Q: The target is a tetratricopeptide repeat-containing protein from Prevotella sp. KH2C16: MEFGKIKQFYYICITNQTQRAMKVINLTNGYVKVRRMDFIQEFMEGGIIPEDLYWLTEDSKGYISFPKYRLDELEAKRVERKKRTEKLYKCVELNNKGIKLEKQGKISEAISVYEDNIKGDCYPARHSFDRLLVLYRKAKDYESEKRVAIKAISLFPETKYKERLKKIELLISKQNKS

The starting design is a 69-residue minibinder: GILDKEFKELRDFFKSQGIDIEKTLSPEEIALFIAVLVQMSRSYDEEGNEEAAEETLRYALKVKRSKEQ

This is the structural model for those sequences.
């Protein structure tokens, strides 16, 4: 699998452009019939597939059968889990946009995108914080770098953010020379 | 397994995105990694490579179980 394919799959996931069309055959006995590979692919992400359903023996055409209510329960869990993960997907989308803008040399636009990604009740992804720290340092905007470092300290356990804040305050002191 | 190189490339890509599979991950980060593995499996399946499709899903299950402690 080429590296470009991995990037494409990643993009599909974070933009919710999945093309799922799992065919469900309703049987007259309250069971459903599905292709096993399709079933596992559909539900691997969204929750725990019960062990008894995961290991069902497929027929000669690759299909499994089980009670419909088991599928309905899995659908409900998947919907709930999707709500919880949408915040991460938005965060990753903004990170990717910022990376693209940096590679194009559009640094002010990249900063704006990373700032959008860390404001408010953000997903605590280190990438946008780390990039903003670097970019503000290069721009000698130590007050903005300080603000970002303080928020990172509130979200992440790594001591590097506290150490960086000490260095930022020294740089602010030098910049404010009397 | 037959896809060790591809799985390493995926882990390296995720690390470049700030998600280090070898460290503690949030449930949402785990779900995203699993989601990409599912897309890889679908791609192998569409090519008719059922062995690679199944191997990719087995790796996804292994990752999911290891992160649940």
């Amino acid at each position: 699998m080429e590296f470009g394919k991995i990037k494409q799959f990643y993009y599909i996931c974070i933009t919710n452009q999945t093309q799922r069309a799992m065919k469900v055959i309703n049987l007259t006995n309250g069971y459903v019939k599905v292709r096993r590979m399709d079933f596992i692919q559909e539900f691997m992400e969204g929750g725990i597939i019960p062990e008894d359903l995961y290991w069902l023996t497929e027929d000669s055409k690759g299909y499994i059968s089980f009670p419909k209510y088991r599928l309905d329960e899995l659908e409900a869990k998947r919907v709930e889990r999707k709500k919880r993960t949408e915040k991460l997907y938005k965060c990753v989308e903004l990170n990717n946009k910022g990376i693209k803008l940096e590679k194009q040399g559009k640094i002010s636009e990249a900063i704006s995108v990373y700032e959008d990604n860390i404001k408010g009740d953000c997903y605590p992804a280190r990438h946008s914080f780390d990039r903003l720290l670097v970019l503000y340092r290069k721009a000698k905007d130590y007050e903005s770098e300080k603000r970002v470092a303080i928020k990172a300290i509130s979200l992440f356990p790594e001591t590097k953010y506290k150490e960086r804040l000490k260095k930022i305050e020294l740089l602010i002191s030098k910049q404010n020379k009397s | 397994g037959i896809l060790d190189k591809e799985f390493k490339e995926l882990r390296d890509f995720f690390k470049s995105q700030g998600i280090d599979i070898e460290k503690t991950l949030s449930p949402e980060e785990i779900a995203l990694f699993i989601a990409v593995l599912v897309q890889m499996s679908r791609s192998y399946d569409e090519e008719g490579n059922e062995e690679a499709a199944e191997e990719t899903l087995r790796y996804a299950l292994k990752v999911k179980r290891s992160k649940e402690q």

Where do they meet?

A: Binder helix 1 lies against target Phe3, Ile6 and Tyr10. Helix 2 runs from target Leu88 past Phe9 and Gln41 to Arg35, and helix 3 covers target Met37, Ile40, Met44 and Tyr54. The structures and binding effects here are all a model's predictions, presumably reasonable but not measured.

Q: Does changing binder Gln17 to His and Ala60 to Gln help or hurt?

A: It hurts predicted binding badly. Gln17 in helix 1 rests on target Tyr10, and Ala60 in helix 3 on target Met44. The variant cannot be placed reliably. Glutamine may crowd a space suited to alanine, but either substitution could be responsible.

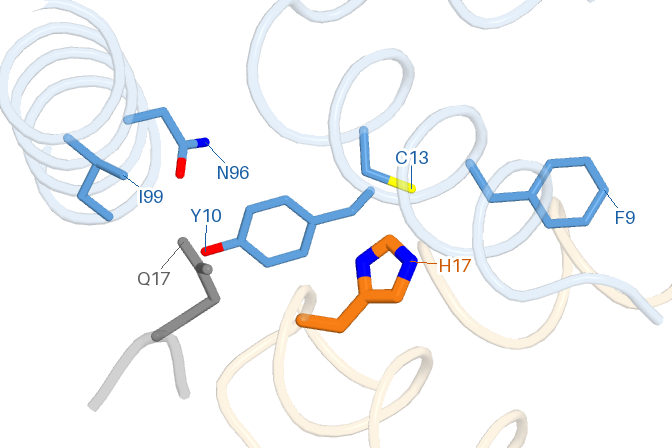
Gln17 to His overlaid on the parent pose near target Tyr10 and Asn96, with the old side chain gray, the new orange and target residues blue. Throughout, dashed lines are the polar contacts of just the one model drawn; some don't hold up in repeat predictions, and the text doesn't count them.

Q: Claim: Glu28 to Met with Leu32 to Trp makes a better binder. Agree or disagree?

A: Disagree; predicted binding is far worse. Early in helix 2, Glu28 touches target Leu88 and Tyr123, while Leu32 meets target Ile14 and Tyr89. No dependable pose emerges, perhaps because tryptophan is too bulky for leucine's place.

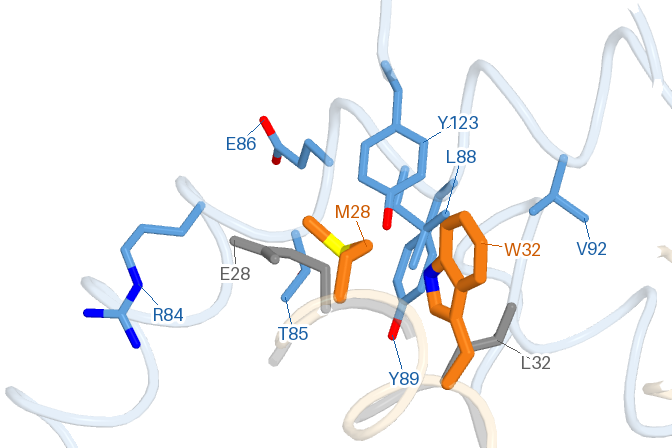
Glu28 to Met and Leu32 to Trp overlaid on the parent pose near target Leu88, Tyr89 and Tyr123.

Q: How does Ser41 to Pro with Glu54 to Gln compare with the parent sequence?

A: It falls far short in the prediction. Ser41 hydrogen-bonds to target Gln41, whereas proline keeps no consistent contact and may distort helix 2. In helix 3, Glu54's salt bridge with target Arg36 gives way to glutamine resting on target Met37. The binder also adopts a different pose.

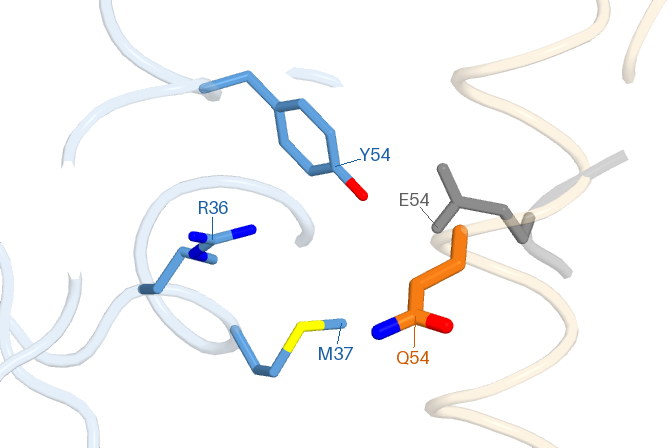
Glu54 to Gln beside target Arg36, Met37 and Tyr54.

Q: Should Val38 to His with Ala60 to Leu bind worse?

A: Yes, much worse by prediction. Val38 in helix 2 touches target Gln41 and Met44, and Ala60 also meets that methionine. The model finds no convincing arrangement, possibly because both larger side chains compete for limited room.

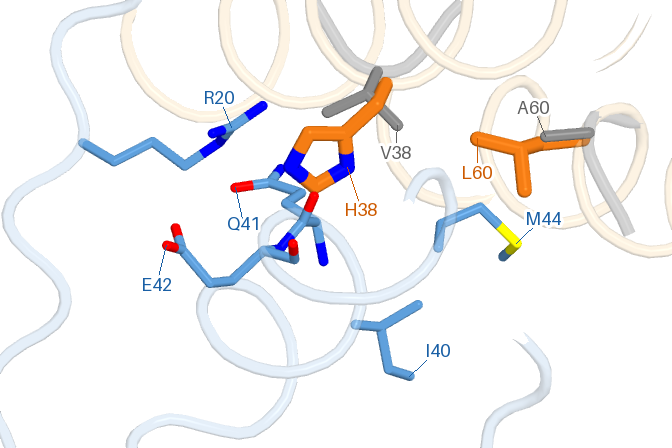
Val38 to His and Ala60 to Leu overlaid on the parent pose near target Gln41 and Met44.

Q: Does Ala53 to Tyr with Leu61 to Tyr help or hurt?

A: It hurts predicted binding. In helix 3, Tyr53 keeps alanine's contact with target Met37 and hydrogen-bonds to target Glu58. Tyr61 keeps leucine's contact with target Tyr54, adds Ile48 and Glu51, and hydrogen-bonds to the backbone of Ile49 and Glu51. However, binder Ser41 and Arg42 lose target Gln41, so the rings may gain their contacts at helix 2's expense.

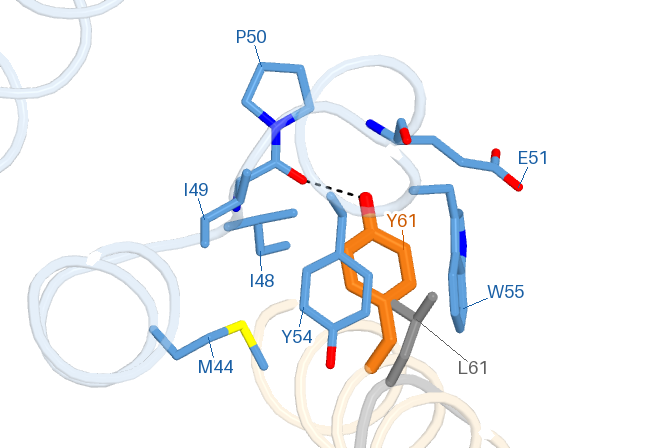
Leu61 to Tyr beside target Ile48, Ile49, Glu51 and Tyr54.

Q: Claim: Gln39 to Glu improves on the parent sequence. Agree or disagree?

A: Disagree; it is predicted to be about equal. Midway along helix 2, the similarly shaped glutamate retains target Phe9 and adds Thr18, while binder Met40 loses target Met1. The substitution is not kept.

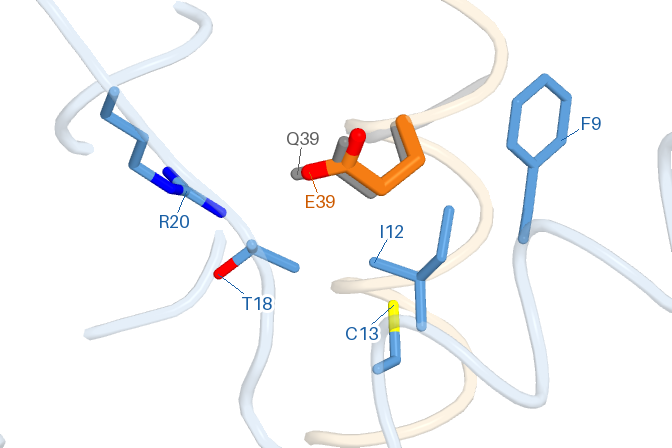
Gln39 to Glu beside target Phe9, Thr18 and Arg20.

Q: How does Ile34 to Phe compare?

A: It outperforms the parent sequence in the prediction and is carried forward. This helix 2 residue moves from target Met44 to Gly47, whose lack of a side chain may leave room for a flat ring. Binder Leu57 now reaches target Met44, and binder Glu47 forms a salt bridge with target Lys5.

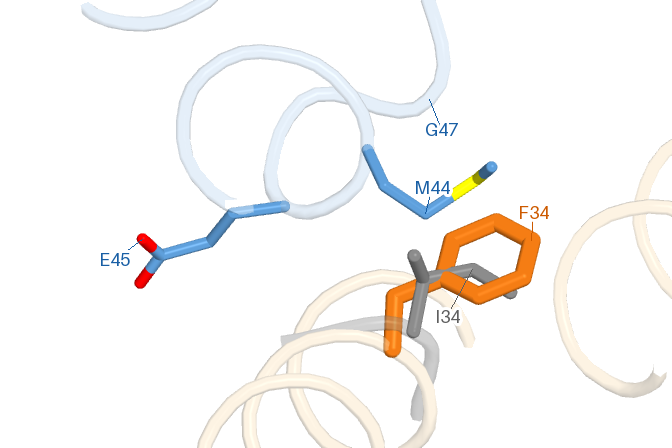
Ile34 to Phe beside target Met44, Glu45 and Gly47.

Q: Should Ala53 to Val with Leu57 to Phe bind worse than this new parent sequence?

A: Yes, it is expected to be far worse. Ala53 touches target Met37, and Leu57 sits among target Ile40, Gln41 and Met44. The variant's placement is uncertain. Added bulk may overfill this face of helix 3, and valine is also less suited to helices than alanine.

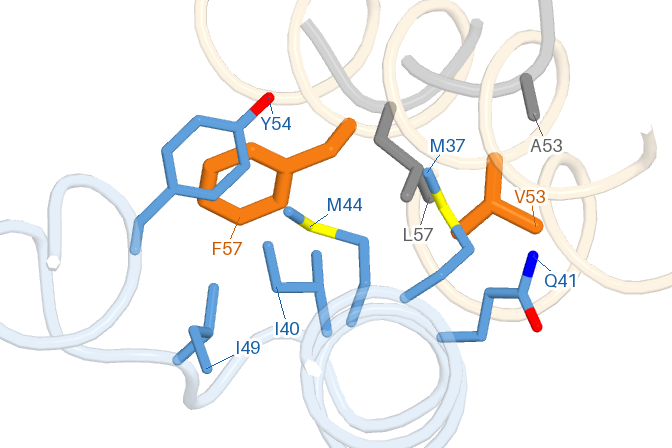
Ala53 to Val and Leu57 to Phe overlaid on the parent pose near target Met37, Ile40 and Met44.

Q: Does Gln39 to Lys help or hurt?

A: It hurts considerably in the prediction. Lysine retains target Phe9 and adds Ile12 and Cys13, while binder Glu47 loses its salt bridge to target Lys5. These contacts hardly explain so large a drop. Since glutamate is tolerated here, positive charge near target Arg20 may be the problem.

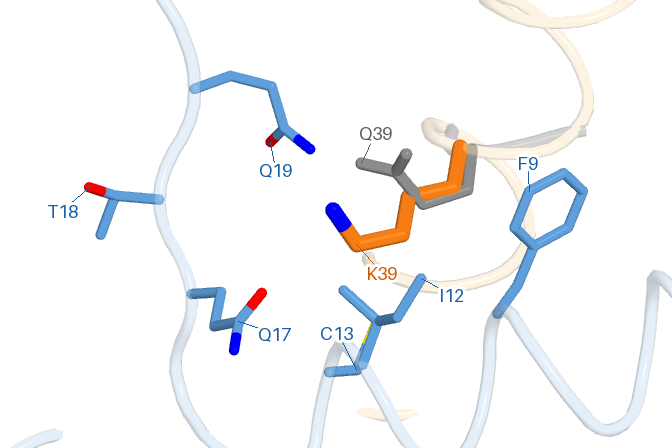
Gln39 to Lys beside target Phe9, Ile12 and Cys13.

Q: Claim: Leu32 to Trp with Asp45 to Phe binds better. Agree or disagree?

A: Disagree; modelled binding is much poorer, with no reliable pose. In the parent sequence, Leu32 lies against target Tyr10 and Ile14. Asp45, late in helix 2, pairs with target Arg20 and Arg35, which phenylalanine cannot do through charge. Both trials with Trp32 fare badly, though neither isolates it.

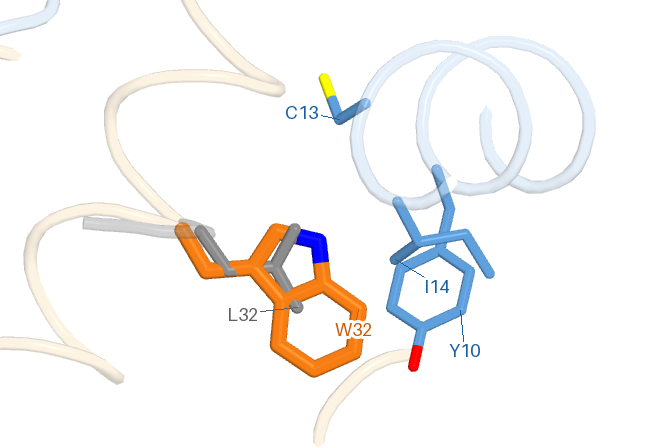
Leu32 to Trp overlaid on the parent pose near target Tyr10, Cys13 and Ile14.

Q: How does Val38 to Phe with Arg42 to Gln compare?

A: It falls short in predicted affinity, and the binder shifts. Val38 touches target Gln41, Met44 and Glu45; phenylalanine keeps only Glu45 and reaches Thr85 and Tyr89. Nearby in helix 2, Arg42's salt bridge with target Glu42 gives way to glutamine hydrogen bonds with target Arg81 and Thr85. These may not repay the lost bond between binder Ser41 and target Gln41.

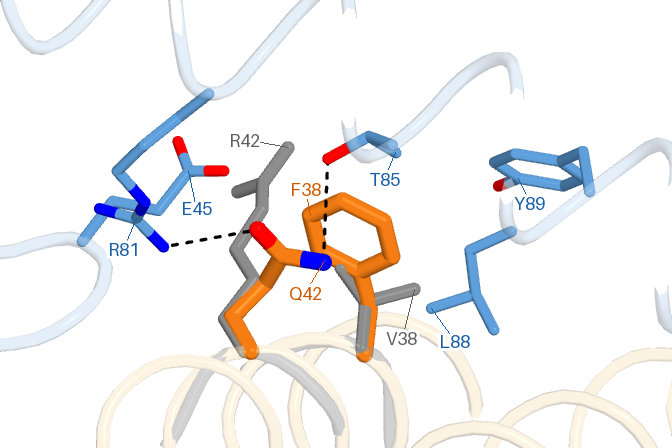
Val38 to Phe and Arg42 to Gln near target Glu45, Arg81, Thr85 and Tyr89, with the old binder overlaid on the new pose.

Q: Should Val38 to Gly with Leu61 to Phe bind worse?

A: No, it is predicted to bind better and becomes the parent sequence. Phe61 keeps leucine's contacts with target Glu51 and Tyr54 and adds the hydrophobic Ile40, Ile49 and Trp55. Gly38 only grazes valine's former partners, perhaps letting helix 2 settle closer: binder Ala35 gains a backbone hydrogen bond with target Met44. Salt bridges to target Arg36 and Glu42 disappear. Neither substitution can be credited alone.

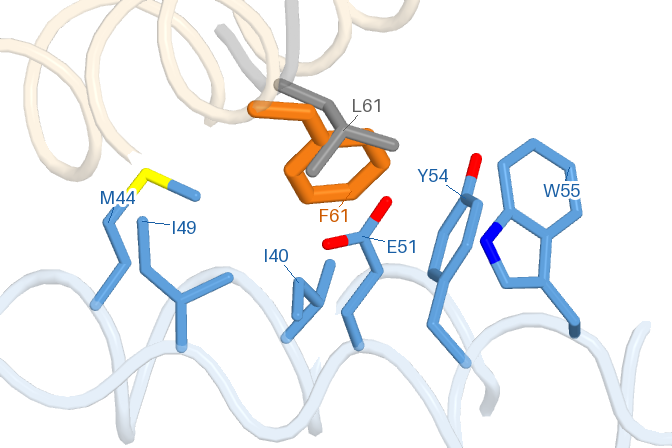
Leu61 to Phe among target Ile40, Ile49, Tyr54 and Trp55.

Q: Does Tyr44 to Glu with Ala53 to Val help or hurt?

A: It hurts predicted binding severely, leaving no trustworthy pose. Tyr44 in helix 2 rests on target Met1, a nonpolar partner ill suited to glutamate. Ala53 now only brushes target Met37 and Gln41. Valine there again accompanies a large drop, but its share is unknown.

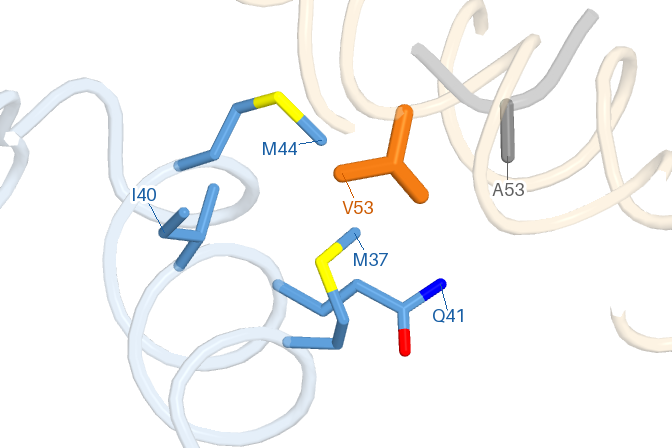
Ala53 to Val near target Met37, Ile40 and Gln41.

Q: Claim: Leu37 to Tyr with Phe61 to Met is an improvement. Agree or disagree?

A: Disagree; predicted binding is far weaker. Either residue at 37, in helix 2, merely skims target Met44. Met61 keeps target Ile49 and Tyr54 but loses Ile40, Glu51 and Trp55, suggesting it fills this pocket less well than the ring. Binder Phe14 and Gln17 also lose target Tyr10, and Tyr37 could share the blame.

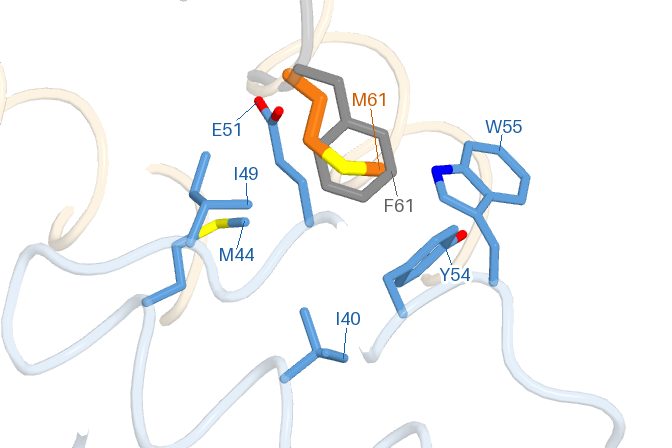
Phe61 to Met among target Ile40, Ile49, Tyr54 and Trp55.

Q: How does Asp45 to Ala with Glu47 to Gln compare?

A: It closely matches the parent sequence in the prediction and is not kept. Ala45 scarcely reaches target Gln41, and Gln47 has no lasting partner. The acids' salt bridges to target Arg35 and Lys5 therefore seem dispensable, perhaps partly because removing Asp45 also relieves repulsion from target Asp38.

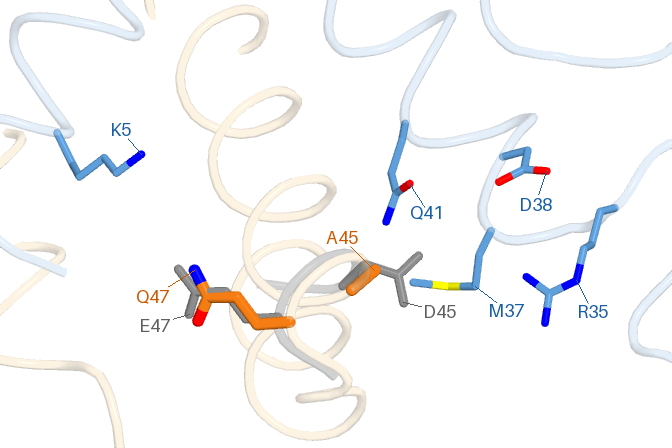
Asp45 to Ala and Glu47 to Gln near target Lys5, Arg35 and Asp38.

Q: Which design is best overall?

A: The best predicted binder carries Ile34 to Phe, Val38 to Gly and Leu61 to Phe, and its interface is modelled with confidence: GILDKEFKELRDFFKSQGIDIEKTLSPEEIALFFAVLGQMSRSYDEEGNEEAAEETLRYAFKVKRSKEQ

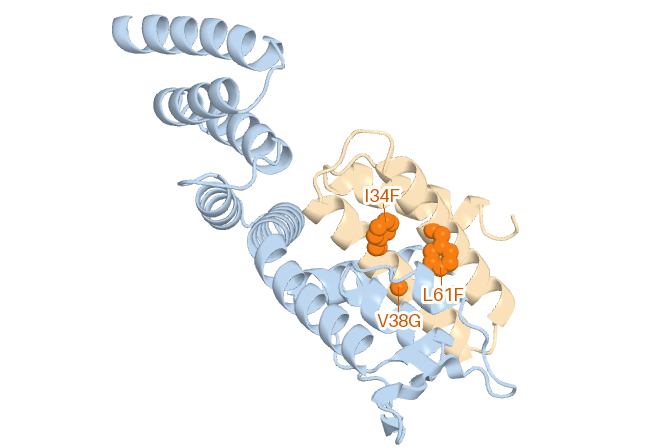
The final complex, with the target pale blue, the binder pale orange and side chains that differ from the start as orange spheres.

Q: What does this target want from a binder?

A: The predictions favor hydrophobic packing around target Met44 and Ile49: phenylalanine at binder 34, now against target Ile49, and Phe61 in the neighboring pocket, together with Gly38. Leu57 and the small Ala60 cover that methionine. Binder Phe13, Phe14, Leu32 and Val36 gather around target Tyr10, while binder Ser41 hydrogen-bonds to target Gln41. Position 39 accepts glutamine or glutamate, and the acids at 45 and 47 appear optional.

The predictions disfavor lysine at 39. With less certainty, since these substitutions come in pairs, they also argue against proline at 41, tryptophan at 32, methionine at 61 and added bulk at 38, 53, 57 or 60.